# Recognizing an acidic helical surface: an antibody Fv against a DUF305 protein

The target is a DUF305 domain-containing protein from Microbacteriaceae, and the binder is an antibody Fv with a heavy chain (HC) and a light chain (LC). The structures and the binding outcomes described here all come from computation; nothing was measured.

Target sequence: MFAQLMIPHHEQAVEMSDDLLAKDGVDQDVVDLATQIKAAQAPEIETMQGWLSDWDATEDGMTGMDHGTGGMMSDDDMMELQDASGADAGALYLTQMIMHHEGAIAMAGAELNDGENADALALAEAIVSSQTGEIAVMNDLLAAR

Starting design: VH: QVQLVQSGAEVKKPGASVKVSCKASGYDFRYFFMSWVRQAPGQGLEWMGVIDPRGNTQYAQKLQGRVTMTTDTSTSTAYMELRSLRSDDTAVYYCARGLSYSPAVWGQGTTVTVSS VL: DIQMTQSPSSLSASVGDRVTITCRASEDVYLRLSWYQQKPGKAPKLLIYAADYLYTGVPSRFSGSGSGTDFTLTISSLQPEDFATYYCQQYFLGPTFGQGTKLEIK

Here is the predicted structure of the unmutated complex.
């Protein structure tokens, strides 16, 4: 269940980062952060996809349970990021990614409280720790502008 | 400079409601979380809740059902309404621009006194 | 709710002293811990967030450490303006504050 919800969550973070990295006029510190986030999340997606394959599970195996959107950006939010440019795009990315990361931390926290699989628990702990640090950096960058 | 200026002191009777405003300046209001924290006389800090840039809220479990937090981006103002007031709601109420769920830049506080 | 217990409840120290204040969570909060300073009649000020990140404008004599359930705020060389009440706050699950530690001049 954790991997089934976290994979699409991570995939959106990569999409948000790709959208930002395609833009001109974004501050280099934000570009560097987006690159780091993308690089960190892609291997985690592969790891979780491997678990679902090994467990013979699908993403829709949790259909009918309300696990919330967990800080997921709506289609309108993604379009807003897509349409933004320069400094506005940087600020919007930081704000959206902070909310997105808080959702990931909440999902990882639920796994840490209720989960039993050692590999999933280890990843959940890593997500809470690493994304807390990334949020701190994002807040600093957002406040400085 | 970042500033959060809150509405003035309130005196209320038990059962009433209070709505505290928090006007922000010196930054782009659209991009930041806003937290509310209160402090009863002589007591420590109590986190009340937060509203994110999209208007999503999270409230302290103790206050769930009695509190509503909103924002008006056109005026750069956050609001906190506490209903069904009790004498133990007497406190200084603070708004704070958050590092997400951790309050960072604080308003001056609004004293709310609940007495018969 | 995650309970945050600070130690000591109060502390007397002299200018120039190294001061440590601890905060213990009732369950793991990982790195999601902040420290605040509050003087009488004033709003609190953020000192440290994410356990060890120094907030902008806070003097470098303040530092945070720890993870999981045990956290420490350190003031390396106490200054006259540091006499205040200090609070920790976890923000992992339903944010909560510690009860406070009052730091007084000796």
């Amino acid at each position: 269940m954790f991997a089934q919800l976290m994979i699409p969550h991570h995939e959106q973070a990569v999409e948000m980062s790709d959208d930002l990295l395609a833009k001109d006029g974004v501050d280099q510190d934000v570009v560097d952060l987006a690159t780091q986030i993308k690089a960190a999340q892609a291997p985690e997606i592969e790891t979780m996809q491997g678990w679902l394959s090994d467990w013979d599970a699908t993403e829709d195996g949790m259909t009918g349970m309300d696990h919330g959107t967990g800080g997921m950006m709506s289609d309108d939010d993604m379009m807003e990021l897509q349409d933004a440019s320069g400094a506005d795009a940087g600020a919007l990315y930081l704000t959206q990614m902070i909310m997105h990361h808080e959702g990931a931390i909440a999902m990882a926290g639920a796994e840490l409280n209720d989960g039993e699989n050692a590999d999933a628990l280890a990843l959940a702990e890593a997500i809470v720790s690493s994304q807390t640090g990334e949020i701190a950096v994002m807040n600093d960058l957002l406040a400085a502008r | 400079q970042v500033q959060l200026v809150q509405s003035g002191a309130e005196v209320k009777k038990p059962g009433a409601s209070v709505k505290v405003s928090c006007k922000a300046s010196g930054y782009d209001f659209r991009y930041f979380f806003m937290s509310w924290v209160r402090q009863a006389p002589g007591q420590g800090l109590e986190w009340m809740g937060v509203i994110d840039p999209r208007g999503n809220t999270q409230y302290a479990q103790k206050l769930q059902g009695r509190v509503t937090m909103t924002t008006d981006t056109s005026t750069s103002t956050a609001y906190m309404e506490l209903r069904s007031l009790r004498s133990d709601d007497t406190a200084v109420y603070y708004c704070a621009r958050g590092l997400s769920y951790s309050p960072a830049v604080w308003g001056q506080g609004t004293t709310v006194t609940v007495s018969s | 709710d995650i309970q945050m217990t600070q130690s000591p409840s109060s502390l007397s120290a002299s200018v120039g002293d190294r001061v440590t204040i601890t905060c213990r969570a009732s369950e793991d909060v990982y790195l999601r811990l902040s420290w605040y300073q509050q003087k009488p009649g004033k709003a609190p000020k953020l000192l440290i967030y994410a356990a060890d990140y120094l907030y902008t404008g806070v003097p470098s004599r303040f530092s945070g450490s720890g993870s999981g359930t045990d956290f420490t705020l350190t003031i390396s060389s106490l200054q006259p303006e540091d006499f205040a009440t200090y609070y920790c706050q976890q923000y992992f699950l339903g944010p909560t504050f510690g009860q406070g530690t009052k730091l007084e001049i000796k």

Residues are numbered sequentially along each chain, not by an antibody scheme. The modelled site is a set of target helices where acidic residues (D77, E80, D88, E102) lie among greasy ones (A91, L92, I98, M99, L142).

In the starting design, HC Y31 rests against target A91, L92, T95 and L142, and HC F32 and F33 cover L142, A143, I98 and M99. HC R54 forms a salt bridge with target D77. On the other side, LC R32 forms one with E102, while LC Y30 and F92 fill the area around L112, G109 and V128. This design is the first reference. Each variant is built on the current reference, which changes only when a variant is predicted to bind better.

## HC L99->F + HC S100->D

Both mutations are in CDR-H3. In the reference, L99 contacts target N139, and S100 hydrogen-bonds to target E102.

The variant is predicted to behave as a severely compromised binder, so the reference stays. F99 still contacts N139. D100 sits close to E102 with the same negative charge, and also meets I135. Repulsion between the two acids is the likely problem, though the larger F99 may contribute.

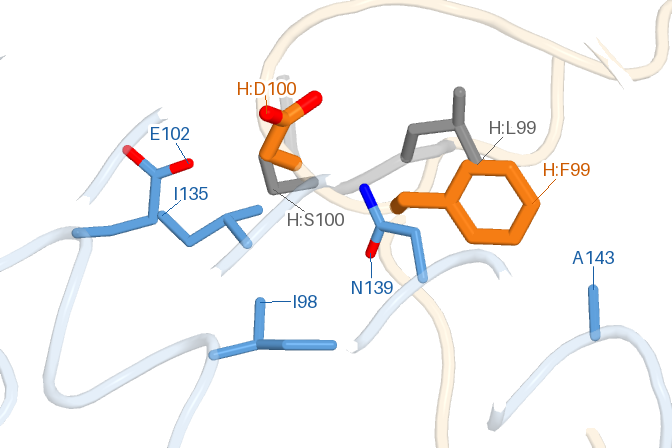
HC L99->F and S100->D, drawn with target residues I98, E102, I135, N139 and A143; the old side chains are gray, the new ones orange and the target blue. Here and below, any dashes link polar atoms that lie close in one sampled model; the description keeps to bonds found in a majority of the models.

## HC R54->E + LC Y91->S

HC R54, in CDR-H2, forms a salt bridge with target D77, hydrogen-bonds to the backbone of M72 and lies against M99. LC Y91, in CDR-L3, makes only marginal contact with target T132.

It is predicted binding that is assessed here, and the variant binds less strongly than the reference, which is kept. E54 still reaches M99 but now places a negative charge near D77. Swapping attraction for repulsion probably accounts for much of the loss. S91 has no lasting contact, and its share cannot be separated.

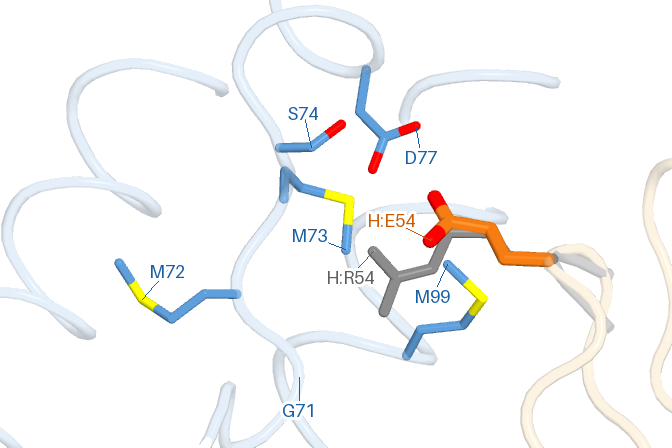
HC R54->E beside target residues M72, D77 and M99.

## HC P53->H + HC L99->K + LC Y49->V

HC P53 touches target T95 and M99, and HC L99 touches N139. LC Y49, a framework residue, contacts A136, hydrogen-bonds to its backbone and also hydrogen-bonds to D140.

Binding-wise, the variant is predicted to be badly impaired, and the reference is unchanged. H53 keeps only M99, V49 retains a trace of contact with A136, and K99 moves to I98 and L142. Nearby, HC Y31 gives up A91, L142 and its backbone hydrogen bond to T95, while HC R30 gains a salt bridge with E80. A charged lysine against greasy I98 and L142 is a plausible cost, but three mutations share the result.

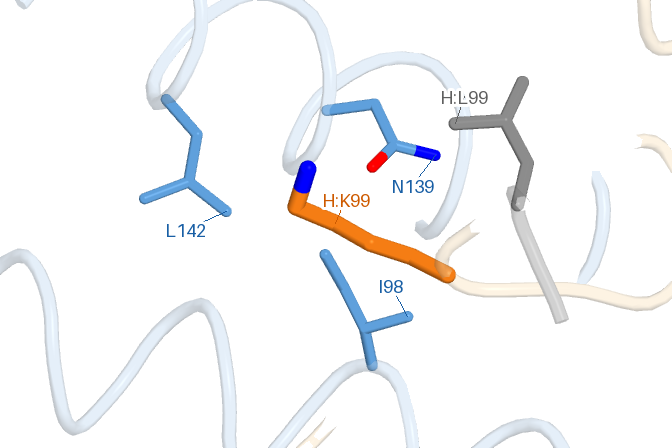
HC L99->K near target residues I98, N139 and L142, with the old binder laid onto the new pose.

## HC P53->Y + HC S100->T + HC Y101->F

P53 again starts against target T95 and M99. S100 hydrogen-bonds to E102, and Y101 lies against the same glutamate.

The variant vs. the reference: predicted weaker, so the reference holds. Y53 gains a hydrogen bond to D77 and keeps M99 but loses T95. T100 still touches E102 without the hydrogen bond, and F101 has little contact left there. HC Y31 again loses A91, L142 and its backbone bond to T95. Weaker polar contact with E102 may matter, but the trio cannot be untangled.

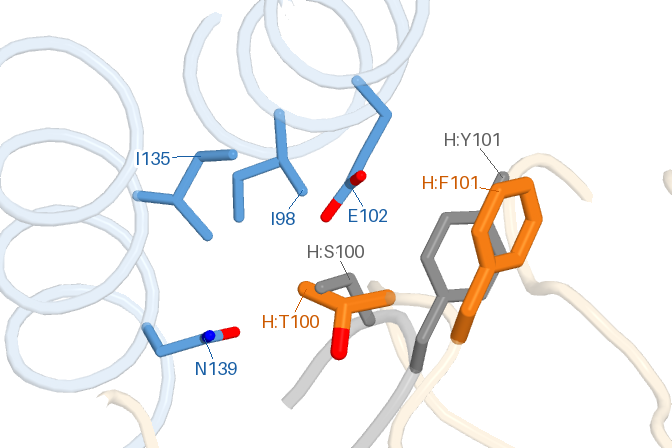
HC S100->T and Y101->F around target residue E102, with I98, I135 and N139.

## LC Y49->P + LC A50->Q

Y49 brings its contact with target A136 and hydrogen bonds to the A136 backbone and D140. A50, in CDR-L2, only grazes T132 and A136.

Were the binder to take on this pair, the predicted result would be essentially no change in binding; the reference stays. P49 loses its target contacts, while Q50 settles against T132. LC Y53 picks up a hydrogen bond to D140, and LC L31 lets go of S129. The new contacts may offset the lost ones, which would make Y49 replaceable.

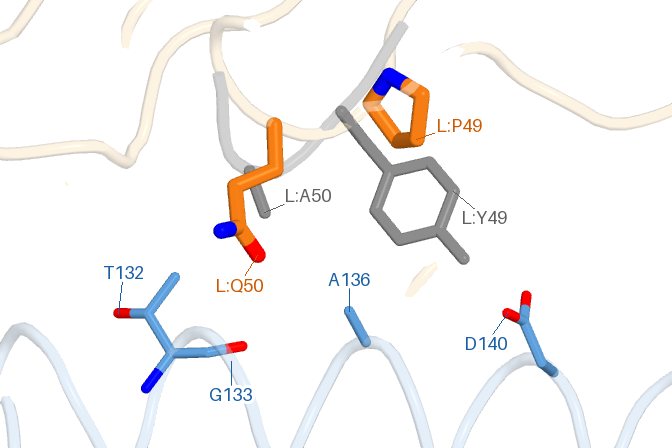
LC Y49->P and A50->Q near target residues T132, A136 and D140.

## HC Y31->F + HC Y101->F + LC Y30->F

Each mutation removes one hydroxyl and keeps the ring. HC Y31 contacts target A91, L92, T95 and L142, and its backbone hydrogen-bonds to T95. HC Y101 contacts E102, and LC Y30 contacts L112, E125 and V128.

The variant is predicted to behave as a compromised binder, and the reference remains. Yet all three phenylalanines keep the contacts of the tyrosines they replace, so the contacts do not explain the loss. The missing hydroxyls may still matter in this partly polar setting.

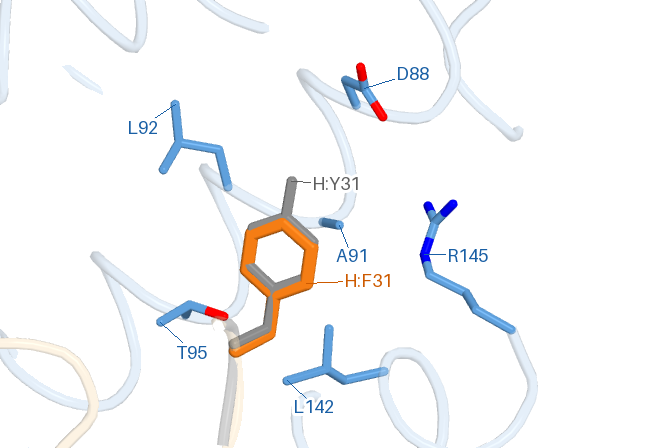
HC Y31->F among target residues D88, A91, L92, T95 and L142.

## HC F32->L + LC Y30->F + LC R32->E

HC F32 covers target L142 and A143. LC Y30 contacts L112, E125 and V128. LC R32 forms a salt bridge with E102, hydrogen-bonds to T132 and lies along I105.

The variant is predicted to bind far less strongly than the reference, which is retained. The whole pose shifts. L32 loses its target contacts, F30 keeps only E125, and E32 ends up against V128. Replacing the positive partner of E102 with a negative residue is probably a large part of the damage, though the other two mutations also cost contacts.

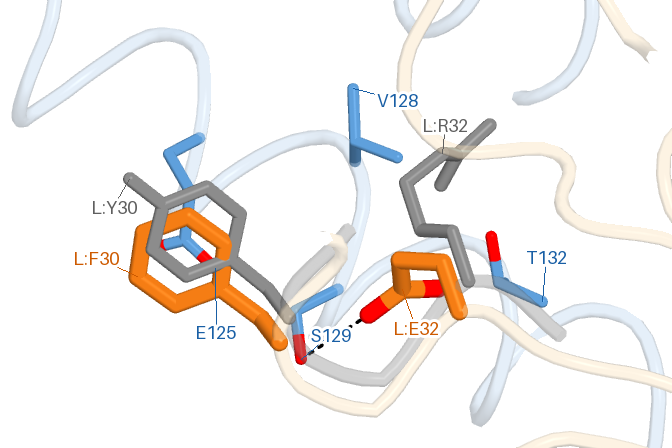
LC Y30->F and R32->E near target residues E125, V128, S129 and T132, with the old binder laid onto the new pose.

## HC Y31->K + HC D52->G

HC Y31 holds its place against target A91, L92, T95 and L142, with a backbone hydrogen bond to T95. HC D52 touches M99.

Binding-wise, the variant is predicted to be severely impaired, so the reference does not change. The model gives no trustworthy placement for this complex, leaving no new contacts to interpret. The cause stays open.

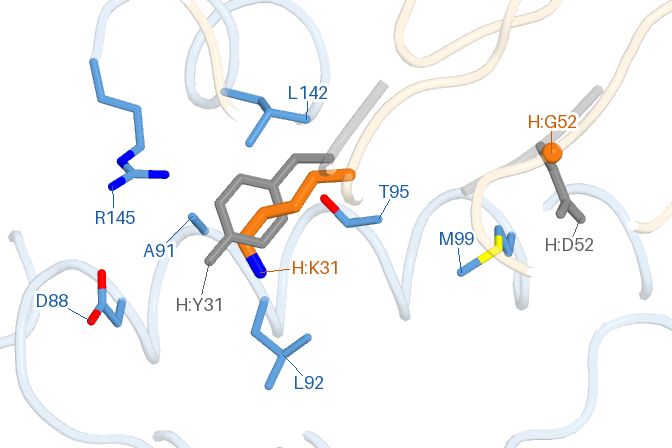
HC Y31->K and D52->G near target residues D88, L92, T95 and M99, with the variant laid onto the earlier design's pose.

## HC R97->W + HC S100->G

R97 only brushes target A143, whereas S100 hydrogen-bonds to E102.

The variant vs. the reference: predicted roughly equivalent, and the reference is kept. W97 has no lasting contact, and G100 just grazes I98 and E102. Meanwhile HC Y31 exchanges A91, L142 and its T95 backbone bond for hydrogen bonds to D77 and Q96, and HC R30 gains a salt bridge with E80. These polar gains may compensate for the lost serine bond.

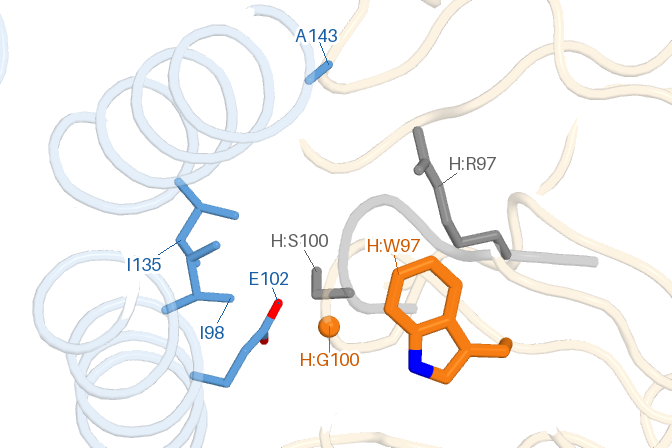
HC R97->W and S100->G near target residues I98, E102, I135 and A143.

## LC R32->K + LC F92->M

LC R32 pairs with target E102, hydrogen-bonds to T132 and touches I105. LC F92 lies against I105, G109 and V128.

Were the binder to take on these two mutations, the predicted result would be a large loss of binding; the reference stands. K32 preserves the salt bridge but not the hydrogen bond to T132. M92 keeps I105 and V128 but not G109, and HC F33 loses I98. Positive charge alone therefore seems insufficient here, and losing the aromatic ring at position 92 may also hurt.

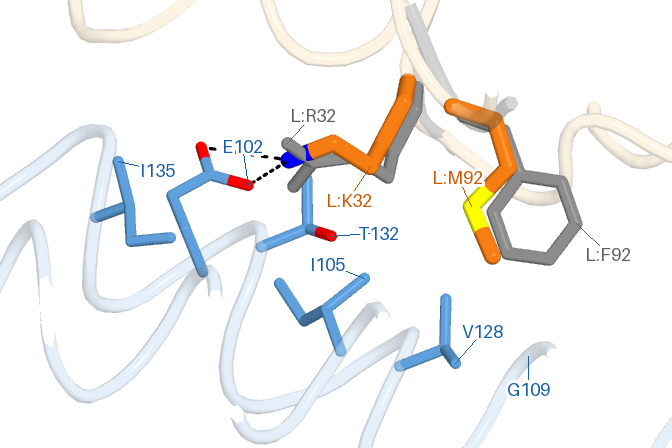
LC R32->K and F92->M near target residues E102, I105, G109, V128 and T132.

## HC F33->Y + HC S100->T

HC F33 touches target I98 and M99, and S100 hydrogen-bonds to E102.

The variant is predicted to behave as a binder about equivalent to the reference, which stays in place. Y33 keeps M99 but loses I98, and T100 retains the hydrogen bond to E102. HC Y31 loses its backbone bond to T95. Threonine carries the same hydroxyl group as serine, which fits the small effect.

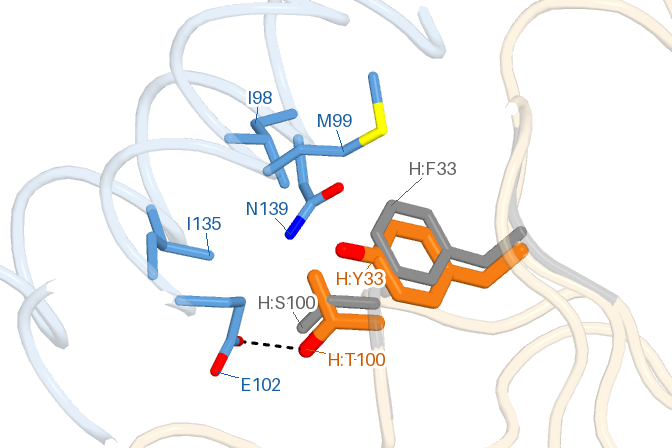
HC F33->Y and S100->T near target residues I98, M99 and E102.

## HC Y31->R + LC A50->P

HC Y31 contacts target A91, L92, T95 and L142, with its backbone bonded to T95. LC A50 only grazes T132 and A136.

The variant is predicted to bind more strongly than the reference and becomes the new reference. R31 keeps L92, L142 and the backbone bond to T95, and P50 rests against T132. LC L31 loses S129, and LC Y53 loses A136. Arginine's positive charge may suit this acidic neighborhood, but the gain belongs to the pair.

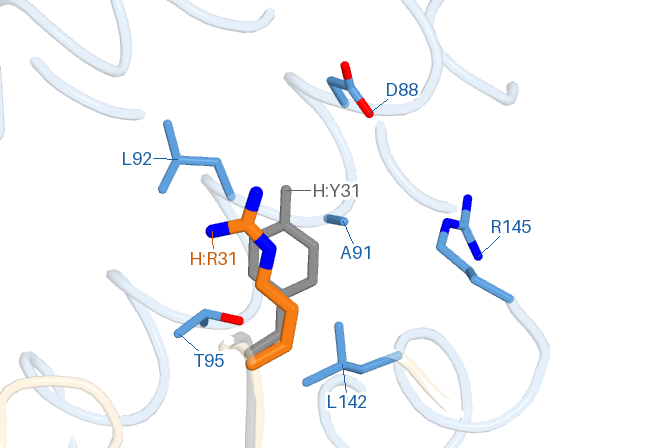
HC Y31->R near target residues D88, A91, L92, T95 and L142.

## HC P53->F + LC P50->A

The second mutation restores the original alanine. HC P53 touches target T95 and M99; LC P50 touches T132.

Binding-wise, the variant is predicted to be greatly impaired, so the reference with R31 and P50 remains. The pose shifts. F53 keeps only M99, and A50 grazes T132 and A136. R31 gains salt bridges with D77 and E80 but loses L142 and its backbone bond to T95. The bulk of F53 may force the shift, though the loss of P50 could contribute.

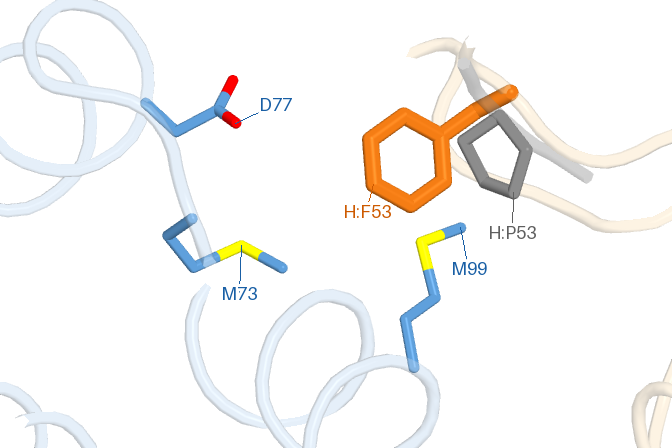
HC P53->F near target residues M73, D77 and M99, with the old binder laid onto the new pose.

## HC L99->V + LC Y49->I + LC L93->H

HC L99 contacts target N139. LC Y49 contacts A136 and hydrogen-bonds to its backbone and to D140. LC L93 has no lasting target contact.

The variant vs. the reference: predicted stronger, and it becomes the new reference. V99 keeps N139, I49 merely skims A136, H93 stays clear of the target, and LC L31 regains S129. Few contacts are gained and hydrogen bonds are lost, so the contacts do not explain the improvement or show which mutation drives it.

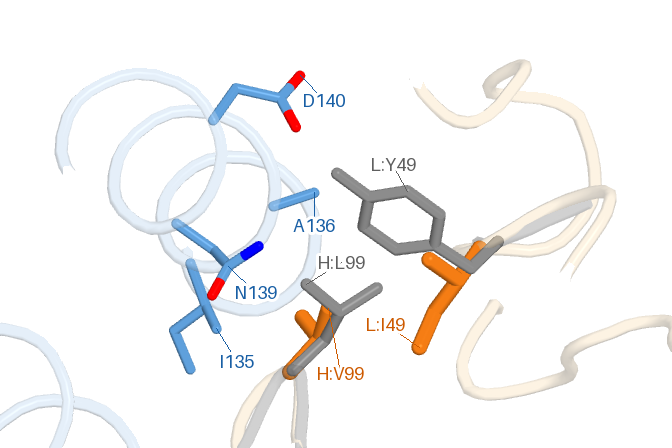
HC L99->V and LC Y49->I near target residues A136, N139 and D140.

## HC R31->Y + HC D52->S

In the current reference, HC R31 forms a salt bridge with target D88, touches L92, T95 and L142, and bonds to T95 through its backbone. HC D52 touches M99.

Were the binder to take on this pair, the predicted result would be a loss of binding; the reference is retained. Y31 recovers A91 and keeps T95, L142 and the backbone bond, but it has no salt bridge with D88. S52 makes only slight contact with M99. Losing the ionic partner of D88 is a likely cause, with D52->S a possible contributor.

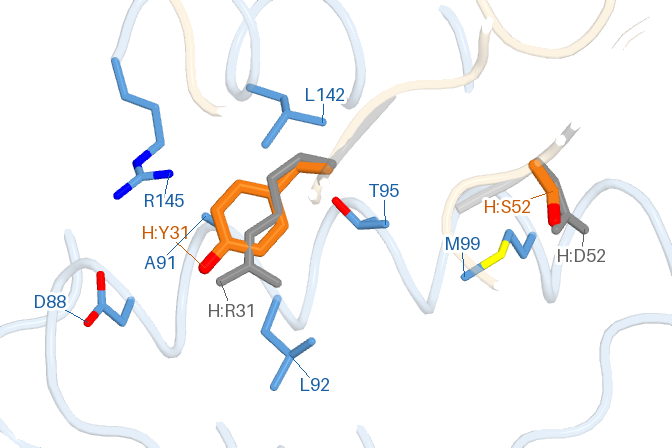
HC R31->Y and D52->S near target residues D88, A91, L92, T95 and M99.

## The final design

The overall best is the variant carrying HC Y31->R and L99->V with LC Y49->I, A50->P and L93->H. It is predicted to bind better than the starting design.

Final design: VH: QVQLVQSGAEVKKPGASVKVSCKASGYDFRRFFMSWVRQAPGQGLEWMGVIDPRGNTQYAQKLQGRVTMTTDTSTSTAYMELRSLRSDDTAVYYCARGVSYSPAVWGQGTTVTVSS VL: DIQMTQSPSSLSASVGDRVTITCRASEDVYLRLSWYQQKPGKAPKLLIIPADYLYTGVPSRFSGSGSGTDFTLTISSLQPEDFATYYCQQYFHGPTFGQGTKLEIK

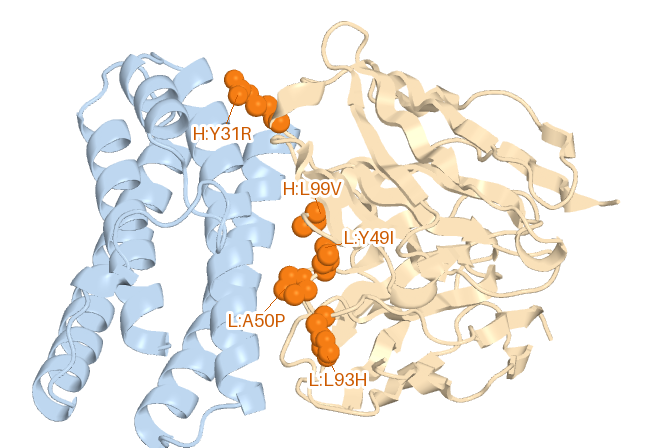
The whole final complex, with the target pale blue, the binder pale orange and the side chains that differ from the start shown as orange spheres.

## What this target wants from a binder

The predictions favor positive side chains facing the target's acids. HC R54 serves D77 and, in the final model, E80; HC R31 serves D88; LC R32 serves E102. Acidic replacements at HC 54, HC 100 and LC 32 all accompany predicted losses. Lysine is no safe substitute for arginine: it appears in poor variants at HC 31 and LC 32, though never alone.

Between the charges, the surface favors aromatic and greasy contact. HC F32 covers L142 and A143, HC F33 covers I98 and M99, and LC Y30 and F92 fill the area around V128. HC F33 tolerates tyrosine in the one pair tried. Leucine at HC 32, methionine at LC 92 and phenylalanine at LC 30 occur only in weaker variants, always with other mutations.

HC P53 is best left alone, since histidine, tyrosine and phenylalanine all come with losses and all give up T95. At HC 99, valine is compatible with the best prediction, while phenylalanine and lysine appear in poor company. HC S100 can become glycine or threonine in some pairings, but an acid beside E102 is best avoided. HC Y101 is worth keeping, as both variants with phenylalanine there are weaker.

LC 49 looks flexible: isoleucine and proline are both tolerated despite lost hydrogen bonds. Proline at LC 50 is favored, though its own contribution was never isolated.